A minibinder against endoribonuclease YbeY

A phenylalanine on a proline-rich loop is the landmark of this site on endoribonuclease YbeY from a Nitrospinota bacterium. Beside the loop lies a sheet bearing both nonpolar and charged side chains, flanked by helices.

The target: MLLRKELRMEVLIKNQQKLFALDHKALRQRLDVIRKALRSEDDWFSVVFIRDEEMRELNSRYRGEGETTDVLAFPPADFFPPVSGQKEGKTFLGEVVICVDEVLRQAEAEAVDCGVLADHMLVHGLLHLKGYDHYTELEAARMSEEEKRIAFTLDREWLSRQKRENFE

The 68-residue starting binder: MTKEERFEALKKAGKKFSDYIDDDLLDMAAEVLSDEDLEEMIEVFKSTDPAMEFPVRIYLLEVIRNNL

The two are predicted to dock like this:
């Protein structure tokens, strides 16, 4: 029942770690802001939070890199049978995988809030699922501009919500 | 087939996928998938290299969602 109800949501959250406490409600609210900023309100995707050990294996297996990383993005593969009877207007973007150990390390090193870094990693992964890249200087500049725009929108949206909650 | 028989069929076909495809996901698939989608999912499990487990997991999520 609980898993079934969650699977109907536009954002699926899978927590596979206990190092960092996840507030699923707050996270889902932030992801709704990100979806809006990405113009992906009709799309759905999954986010998975894991540890270094799992990320190292994923990065090795799917990117050929032997070390951990902060975020990976996995679009749906083209070689599986098409999903029959798909509902109109909804696109599955795929899955973003976040390494919480790396969030914590970067947060400490940069003296930045873990939630802010996690949001940036989510945006980065979702932009990849939407087809952005940073292989060339032009691609990197385009992706960076979009990342900055969305980060700015996130900051404004959370400030606006804070004001409403403080008056109510 | 009963839900339990459907679960065991998925579990058997997908036993090489134990890192990222857990029993909760297989249980949901056993409950909600049409007979046609169940048969196709079992075939995907049987025909896909274990190294591709994460892509298979992503596909399974999509199939389950489409059946809700």
């Amino acid at each position: 029942m609980l898993l079934r109800k969650e699977l109907r949501m536009e954002v699926l959250i899978k927590n596979q770690q206990k190092l960092f406490a996840l507030d699923h409600k707050a996270l889902r609210q932030r992801l709704d802001v990100i979806r809006k900023a990405l113009r992906s309100e009709d799309d759905w995707f999954s986010v998975v939070f894991i540890r270094d050990e799992e990320m190292r294996e994923l990065n090795s297996r799917y990117r050929g890199e032997g070390e951990t990383t902060d975020v990976l993005a996995f679009p749906p593969a083209d070689f599986f049978p098409p999903v029959s009877g798909q509902k109109e207007g909804k696109t599955f973007l795929g899955e973003v995988v976040i390494c919480v150990d790396e969030v914590l390390r970067q947060a400490e090193a940069e003296a930045v809030d873990c939630g802010v870094l996690a949001d940036h990693m989510l945006v980065h992964g979702l932009l990849h699922l939407k087809g952005y890249d940073h292989y060339t200087e032009l691609e990197a500049a385009r992706m960076s501009e979009e990342e900055k725009r969305i980060a700015f929108t996130l900051d404004r949206e959370w400030l606006s919500r804070q004001k409403r909650e403080n008056f109510e | 087939m009963t839900k339990e028989e459907r679960f065991e069929a998925l579990k058997k076909a997908g036993k090489k996928f134990s890192d990222y495809i857990d029993d909760d996901l297989l249980d949901m698939a056993a409950e909600v998938l049409s007979d046609e989608d169940l048969e196709e999912m079992i075939e995907v499990f049987k025909s896909t290299d274990p190294a591709m487990e994460f892509p298979v997991r992503i596909y399974l999520l999509e199939v389950i969602r489409n059946n809700l």

That phenylalanine is target Phe80, met by the binder's third and fourth helices. The fourth also crosses the sheet, while the second lies against the target's N-terminal helix. Every structure and every effect on binding here comes from computation, not experiment.

We begin with isoleucine in place of binder Asn66, which touches target Val83 and hydrogen-bonds to the Ser84 backbone. The variant is predicted to bind no differently from the starting design, which remains the running best. Isoleucine lies against target Val83, Gly85 and Gln86, perhaps making up in packing for the lost hydrogen bond.

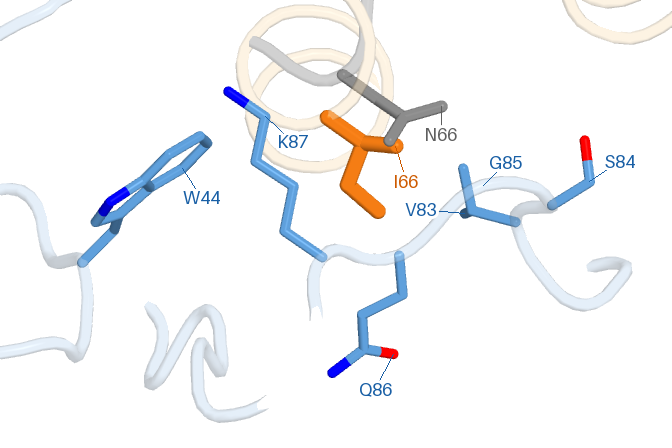
Isoleucine (orange) in place of binder Asn66 (gray), with target residues including Val83, Ser84 and Gln86 in blue. Only one of the repeated predictions is pictured each time, with dashes for its possible hydrogen bonds; the discussion ignores those that don't recur across predictions.

Next comes serine in place of binder Tyr20, a loop residue resting on target Leu58. On evaluation, this binder is predicted to bind more weakly than the running best. Serine makes no lasting contact, presumably being too short to reach the leucine.

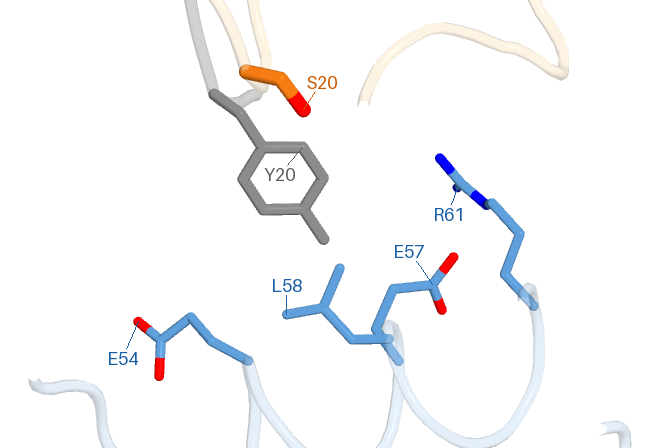
Serine in place of binder Tyr20, near target Leu58 and Arg61.

This step pairs lysine in place of binder Asp24, which grazes target Leu3, with valine in place of Leu61, which brushes target Leu7 and the sheet. Versus the running best, the variant is expected to be the weaker binder. Lysine remains peripheral and valine meets target Trp44, but packing and a hydrogen bond at target Pro81 disappear. That loss may be the cost, though neither mutation can be singled out.

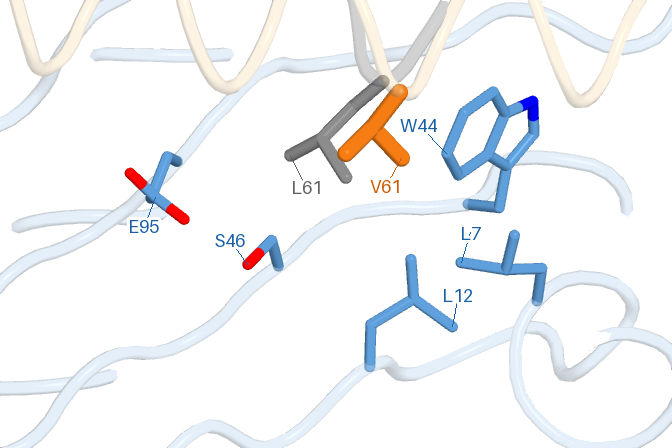
Valine in place of binder Leu61, near target Leu12, Trp44 and Ser46.

Now take isoleucine in place of binder Arg57, which forms a salt bridge from the fourth helix to target Glu95. The variant is modelled as a weaker binder than the running best. Isoleucine finds no steady partner, and probably leaves the glutamate's charge poorly compensated.

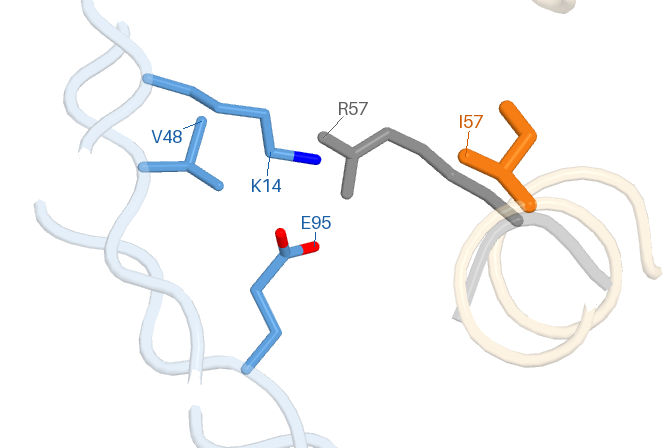
Isoleucine in place of binder Arg57, near target Lys14, Val48 and Glu95.

Methionine in place of binder Val44 comes with phenylalanine in place of Glu62. The valine touches target Phe80 and Pro81; the glutamate touches target Val83 and Phe92 and hydrogen-bonds to Gln86. This design is computed to bind more weakly than the running best. Phenylalanine keeps the same neighbours without the hydrogen bond, methionine loses hold of the target, and other contacts with target Phe79 to Pro81 lapse. Either mutation could be loosening the fit around the loop.

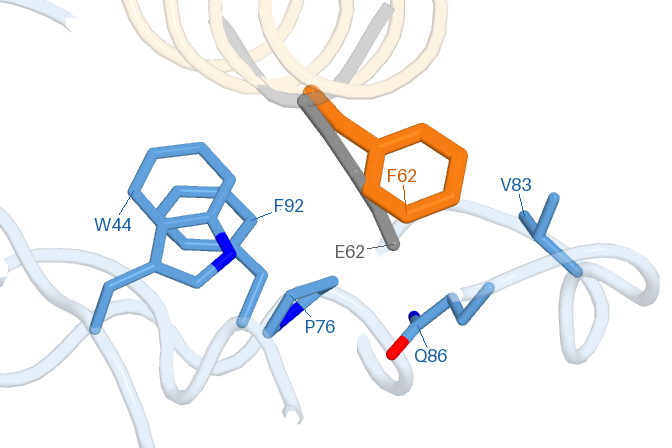
Phenylalanine in place of binder Glu62, near target Val83, Gln86 and Phe92.

The next mutation is methionine in place of binder Phe54, a fourth-helix residue set among target Leu58, Tyr62, Phe74, Glu95 and Val97. Against the running best, this variant is predicted to be the stronger binder, and it is carried forward. Methionine retains packing with target Tyr62 and Phe74 and the backbone hydrogen bond to Tyr62. Meanwhile binder Tyr20 reaches target Arg61, and binder Leu61 reaches target Phe92. The flexible chain touches less than the ring did, but may let its neighbours settle better.

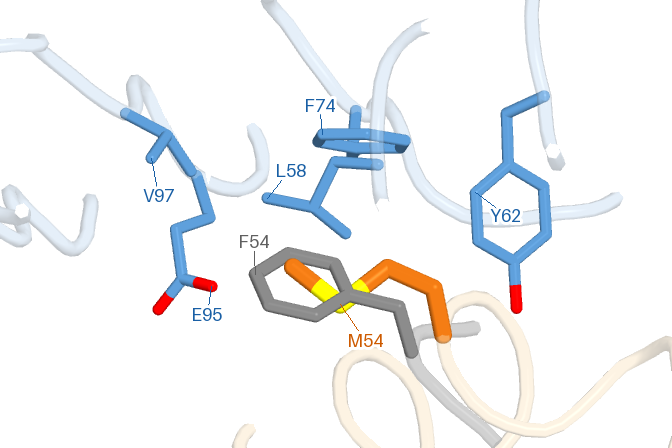
Methionine in place of binder Phe54, among target Leu58, Tyr62 and Phe74.

On that background we have leucine in place of binder Asp24, now without a steady contact, and glycine in place of Pro50, a loop residue grazing target Arg61. Predicted binding is no different from that of the running best, so neither is kept. Leucine only skims target Leu3, and glycine target Arg61, as one might expect at the rim.

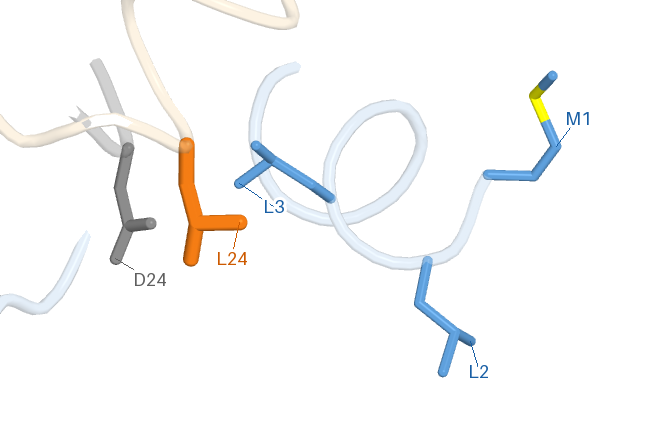
Leucine in place of binder Asp24, near target Met1, Leu2 and Leu3.

Lysine in place of binder Glu62 reverses a charge lying against target Val83 and Phe92. This binder is modelled to bind about as strongly as the running best, which stays. Lysine touches the same residues, suggesting that the side chain's aliphatic stem matters more here than the sign of its charge.

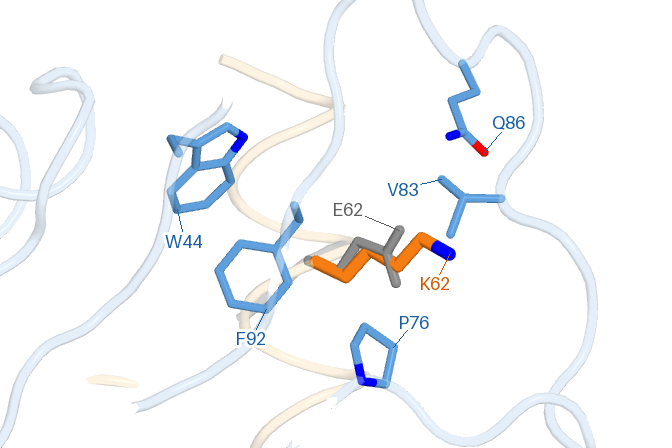
Lysine in place of binder Glu62, beside target Val83 and Phe92.

Leucine in place of binder Tyr20 is combined with threonine in place of Arg57. The tyrosine now lies against target Leu58, Arg61 and Tyr62, and the arginine pairs with target Glu95 near Lys14. Versus the running best, the variant is expected to be by far the weaker binder. Neither new residue holds a contact, and the salt bridge from binder Asp22 to target Lys14 goes too. Both mutations plausibly contribute, given the earlier single changes at these positions.

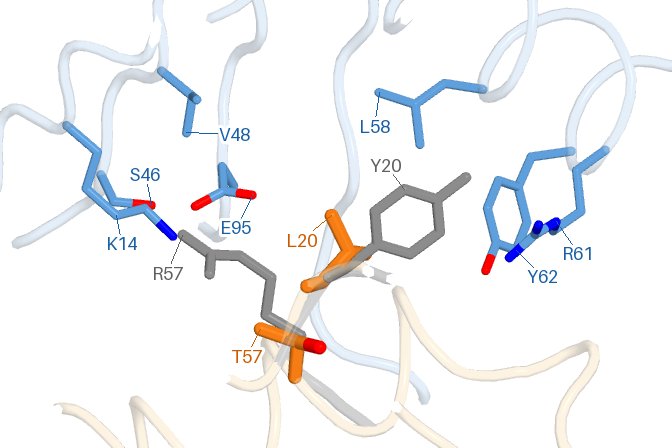
Leucine and threonine in place of binder Tyr20 and Arg57, near target Lys14, Leu58 and Glu95.

Then comes proline in place of binder Val44, where the third helix meets target Phe80 and Pro81. The variant is a weaker binder than the running best in the prediction. Proline keeps only Phe80, which binder Thr48 now leaves. Lacking an amide hydrogen, proline may distort the helix that faces this loop.

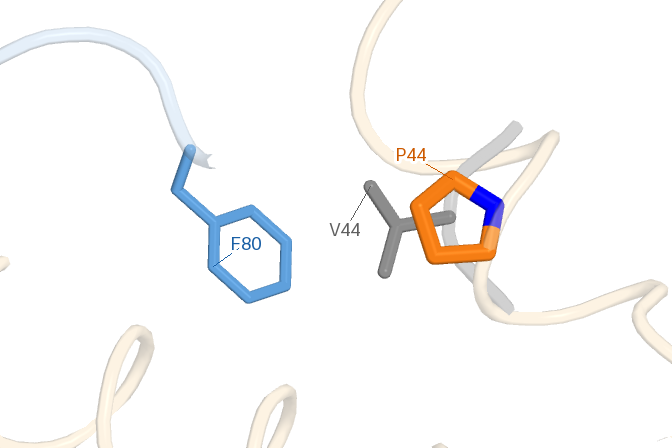
Proline in place of binder Val44 at target Phe80, with the old binder overlaid on the new pose.

This step puts glutamine in place of binder Asp37, which grazes target Ser84, and proline in place of the terminal Leu68, which rests on target Leu7 and Arg8. The design is computed to bind as strongly as the running best and is not kept. Glutamine has no steady partner and proline only brushes target Lys87, so the terminal packing seems dispensable.

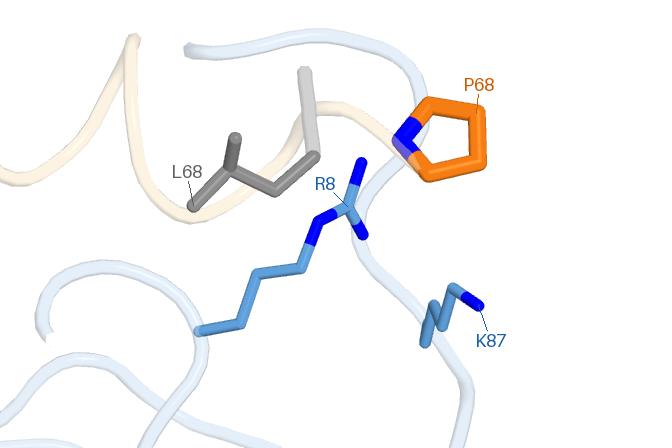
Proline in place of binder Leu68 near target Arg8 and Lys87, with the old binder overlaid on the new pose.

Aspartate in place of binder Glu53, which skims target Arg61 and Tyr62, accompanies threonine in place of Asn66, the partner of target Val83 and Ser84. Compared with the running best, this is predicted to be the weaker binder. Yet aspartate gains a salt bridge to target Arg61 and hydrogen bonding to Tyr62. Threonine loses the Ser84 bond, and binder Asp19 and Tyr20 lose target Arg61. Competition for that arginine is possible, but the contacts do not settle the cause.

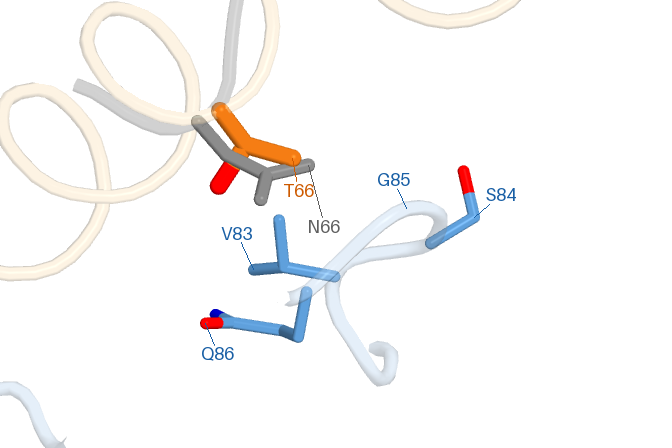
Threonine in place of binder Asn66, near target Val83, Ser84 and Gly85.

Glutamate in place of binder Asp24 lengthens a second-helix side chain with no steady target contact. The variant is no different from the running best in modelled binding and is set aside. Glutamate reaches target Leu3, apparently too peripheral a contact to matter.

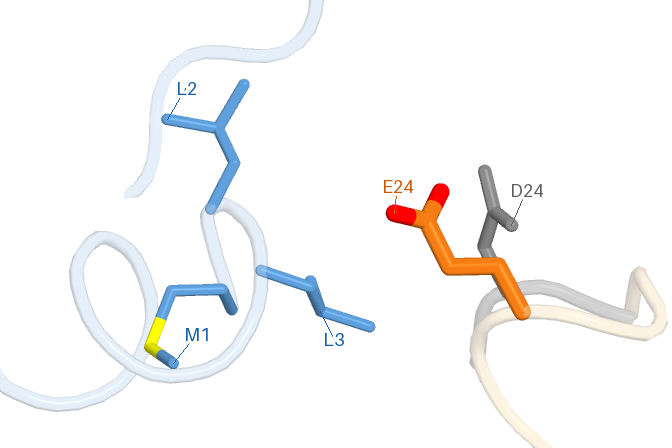
Glutamate in place of binder Asp24, near target Leu2 and Leu3.

Next is tyrosine in place of binder Val56, which meets target Phe80 from the fourth helix. On evaluation, it is expected to bind more weakly than the running best. Tyrosine still touches Phe80, but binder Thr48 loses that ring and binder Val44 loses target Pro81. The larger side chain probably crowds the loop away from them.

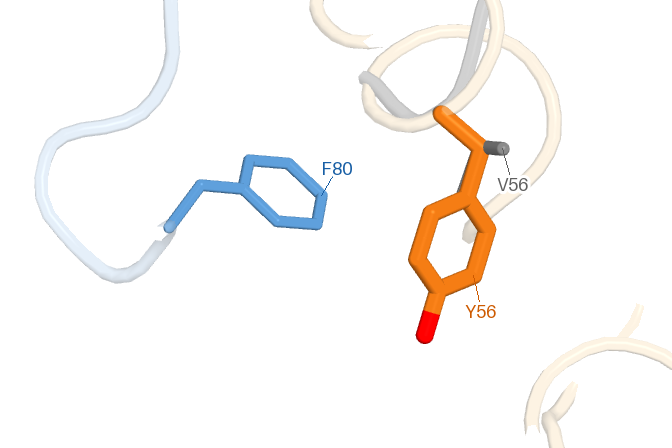
Tyrosine in place of binder Val56, beside target Phe80.

Glutamate in place of binder Met28 comes with valine in place of Ile58. The methionine lies on target Leu3, Arg4 and Leu7, the isoleucine on target Phe74, Pro76, Phe92 and Glu95. Versus the running best, the variant is predicted to be the stronger binder, and both mutations are kept. Glutamate stays against target Arg4 and Leu7, taking over the Arg4 salt bridge from binder Glu31. Valine retains target Pro76 and Phe92, while binder Pro55 and Arg57 now pack against target Phe74 and Glu95, respectively. A better-placed charge, a closer fit to the sheet, or both could account for the gain.

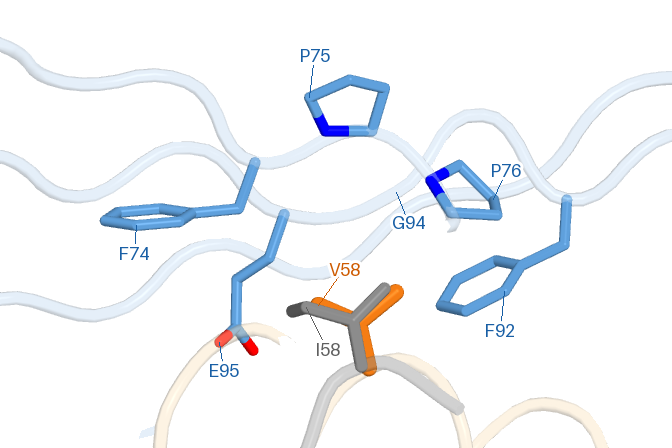
Valine in place of binder Ile58, among target Phe74, Pro76, Phe92 and Glu95.

Now consider asparagine in place of binder Pro55, which touches target Phe74 and Phe80, with leucine in place of Arg57, which pairs with target Glu95, leans on Lys14 and hydrogen-bonds to Ser46. The variant is predicted to be a far weaker binder than the running best. It cannot be placed reliably on the target, so there are no new contacts to read. Losing the salt bridge while putting a polar group among aromatic rings is a plausible cause.

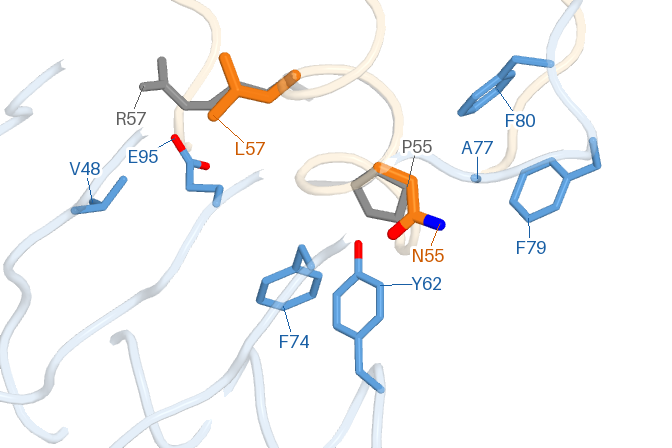
Asparagine and leucine in place of binder Pro55 and Arg57, overlaid on the earlier pose near target Phe74, Phe80 and Glu95.

Asparagine in place of binder Met52, a loop residue on target Phe79, is paired with isoleucine in place of Asn66, which touches target Val83 and bonds to the Ser84 and Gln86 backbone. This binder is computed to bind as strongly as the running best, which stands. The new asparagine only grazes target Tyr62, and isoleucine rests on target Val83 and Gly85, perhaps again trading hydrogen bonding for packing.

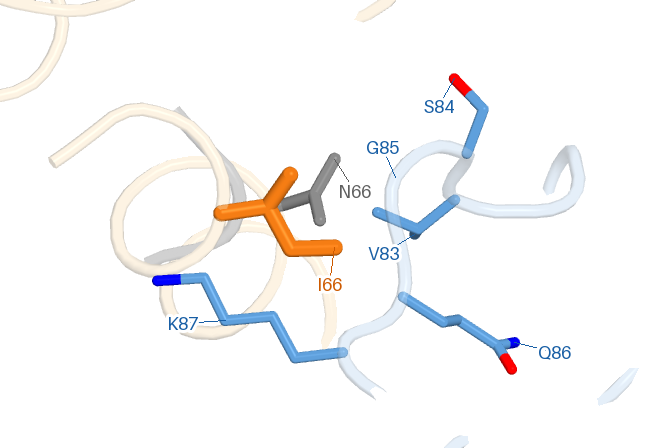
Isoleucine in place of binder Asn66, along target Val83 to Lys87.

The best design overall carries glutamate in place of Met28, methionine in place of Phe54 and valine in place of Ile58. It is predicted to bind far more strongly than the start, with a confidently modelled interface.

Its sequence: MTKEERFEALKKAGKKFSDYIDDDLLDEAAEVLSDEDLEEMIEVFKSTDPAMEMPVRVYLLEVIRNNL

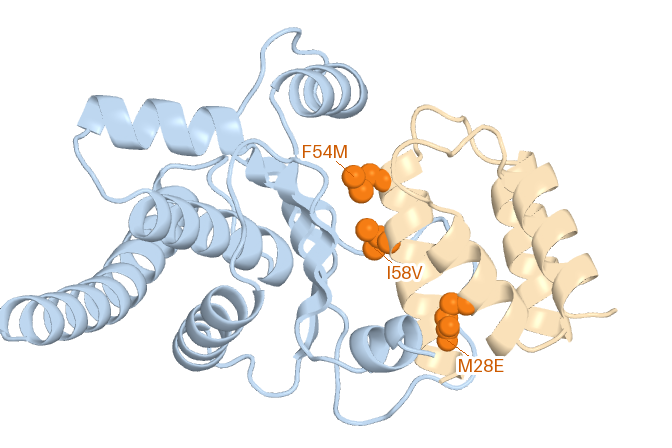
The final complex, with the target pale blue, the binder pale orange and the side chains that differ from the start as orange spheres.

For this target, the predictions favor an arginine at binder position 57 to pair with target Glu95, and a tyrosine at 20 to cover target Leu58. Every variant that replaces either fares worse. Over the sheet they favor moderate nonpolar side chains: methionine rather than phenylalanine at 54, and valine at 58, though the valine is supported only together with glutamate at 28 facing target Arg4.

Around target Phe80 and Pro81, they favor keeping the binder's compact Val44, Pro55 and Val56, alongside the untested Tyr59. Proline at 44 and a bulky ring at 56 are best avoided, as are changes that loosen the hold on that loop. Binder positions 24, 66 and 68 tolerate some variety, and 62 accepts either charge, but no change tried at those positions improves predicted binding.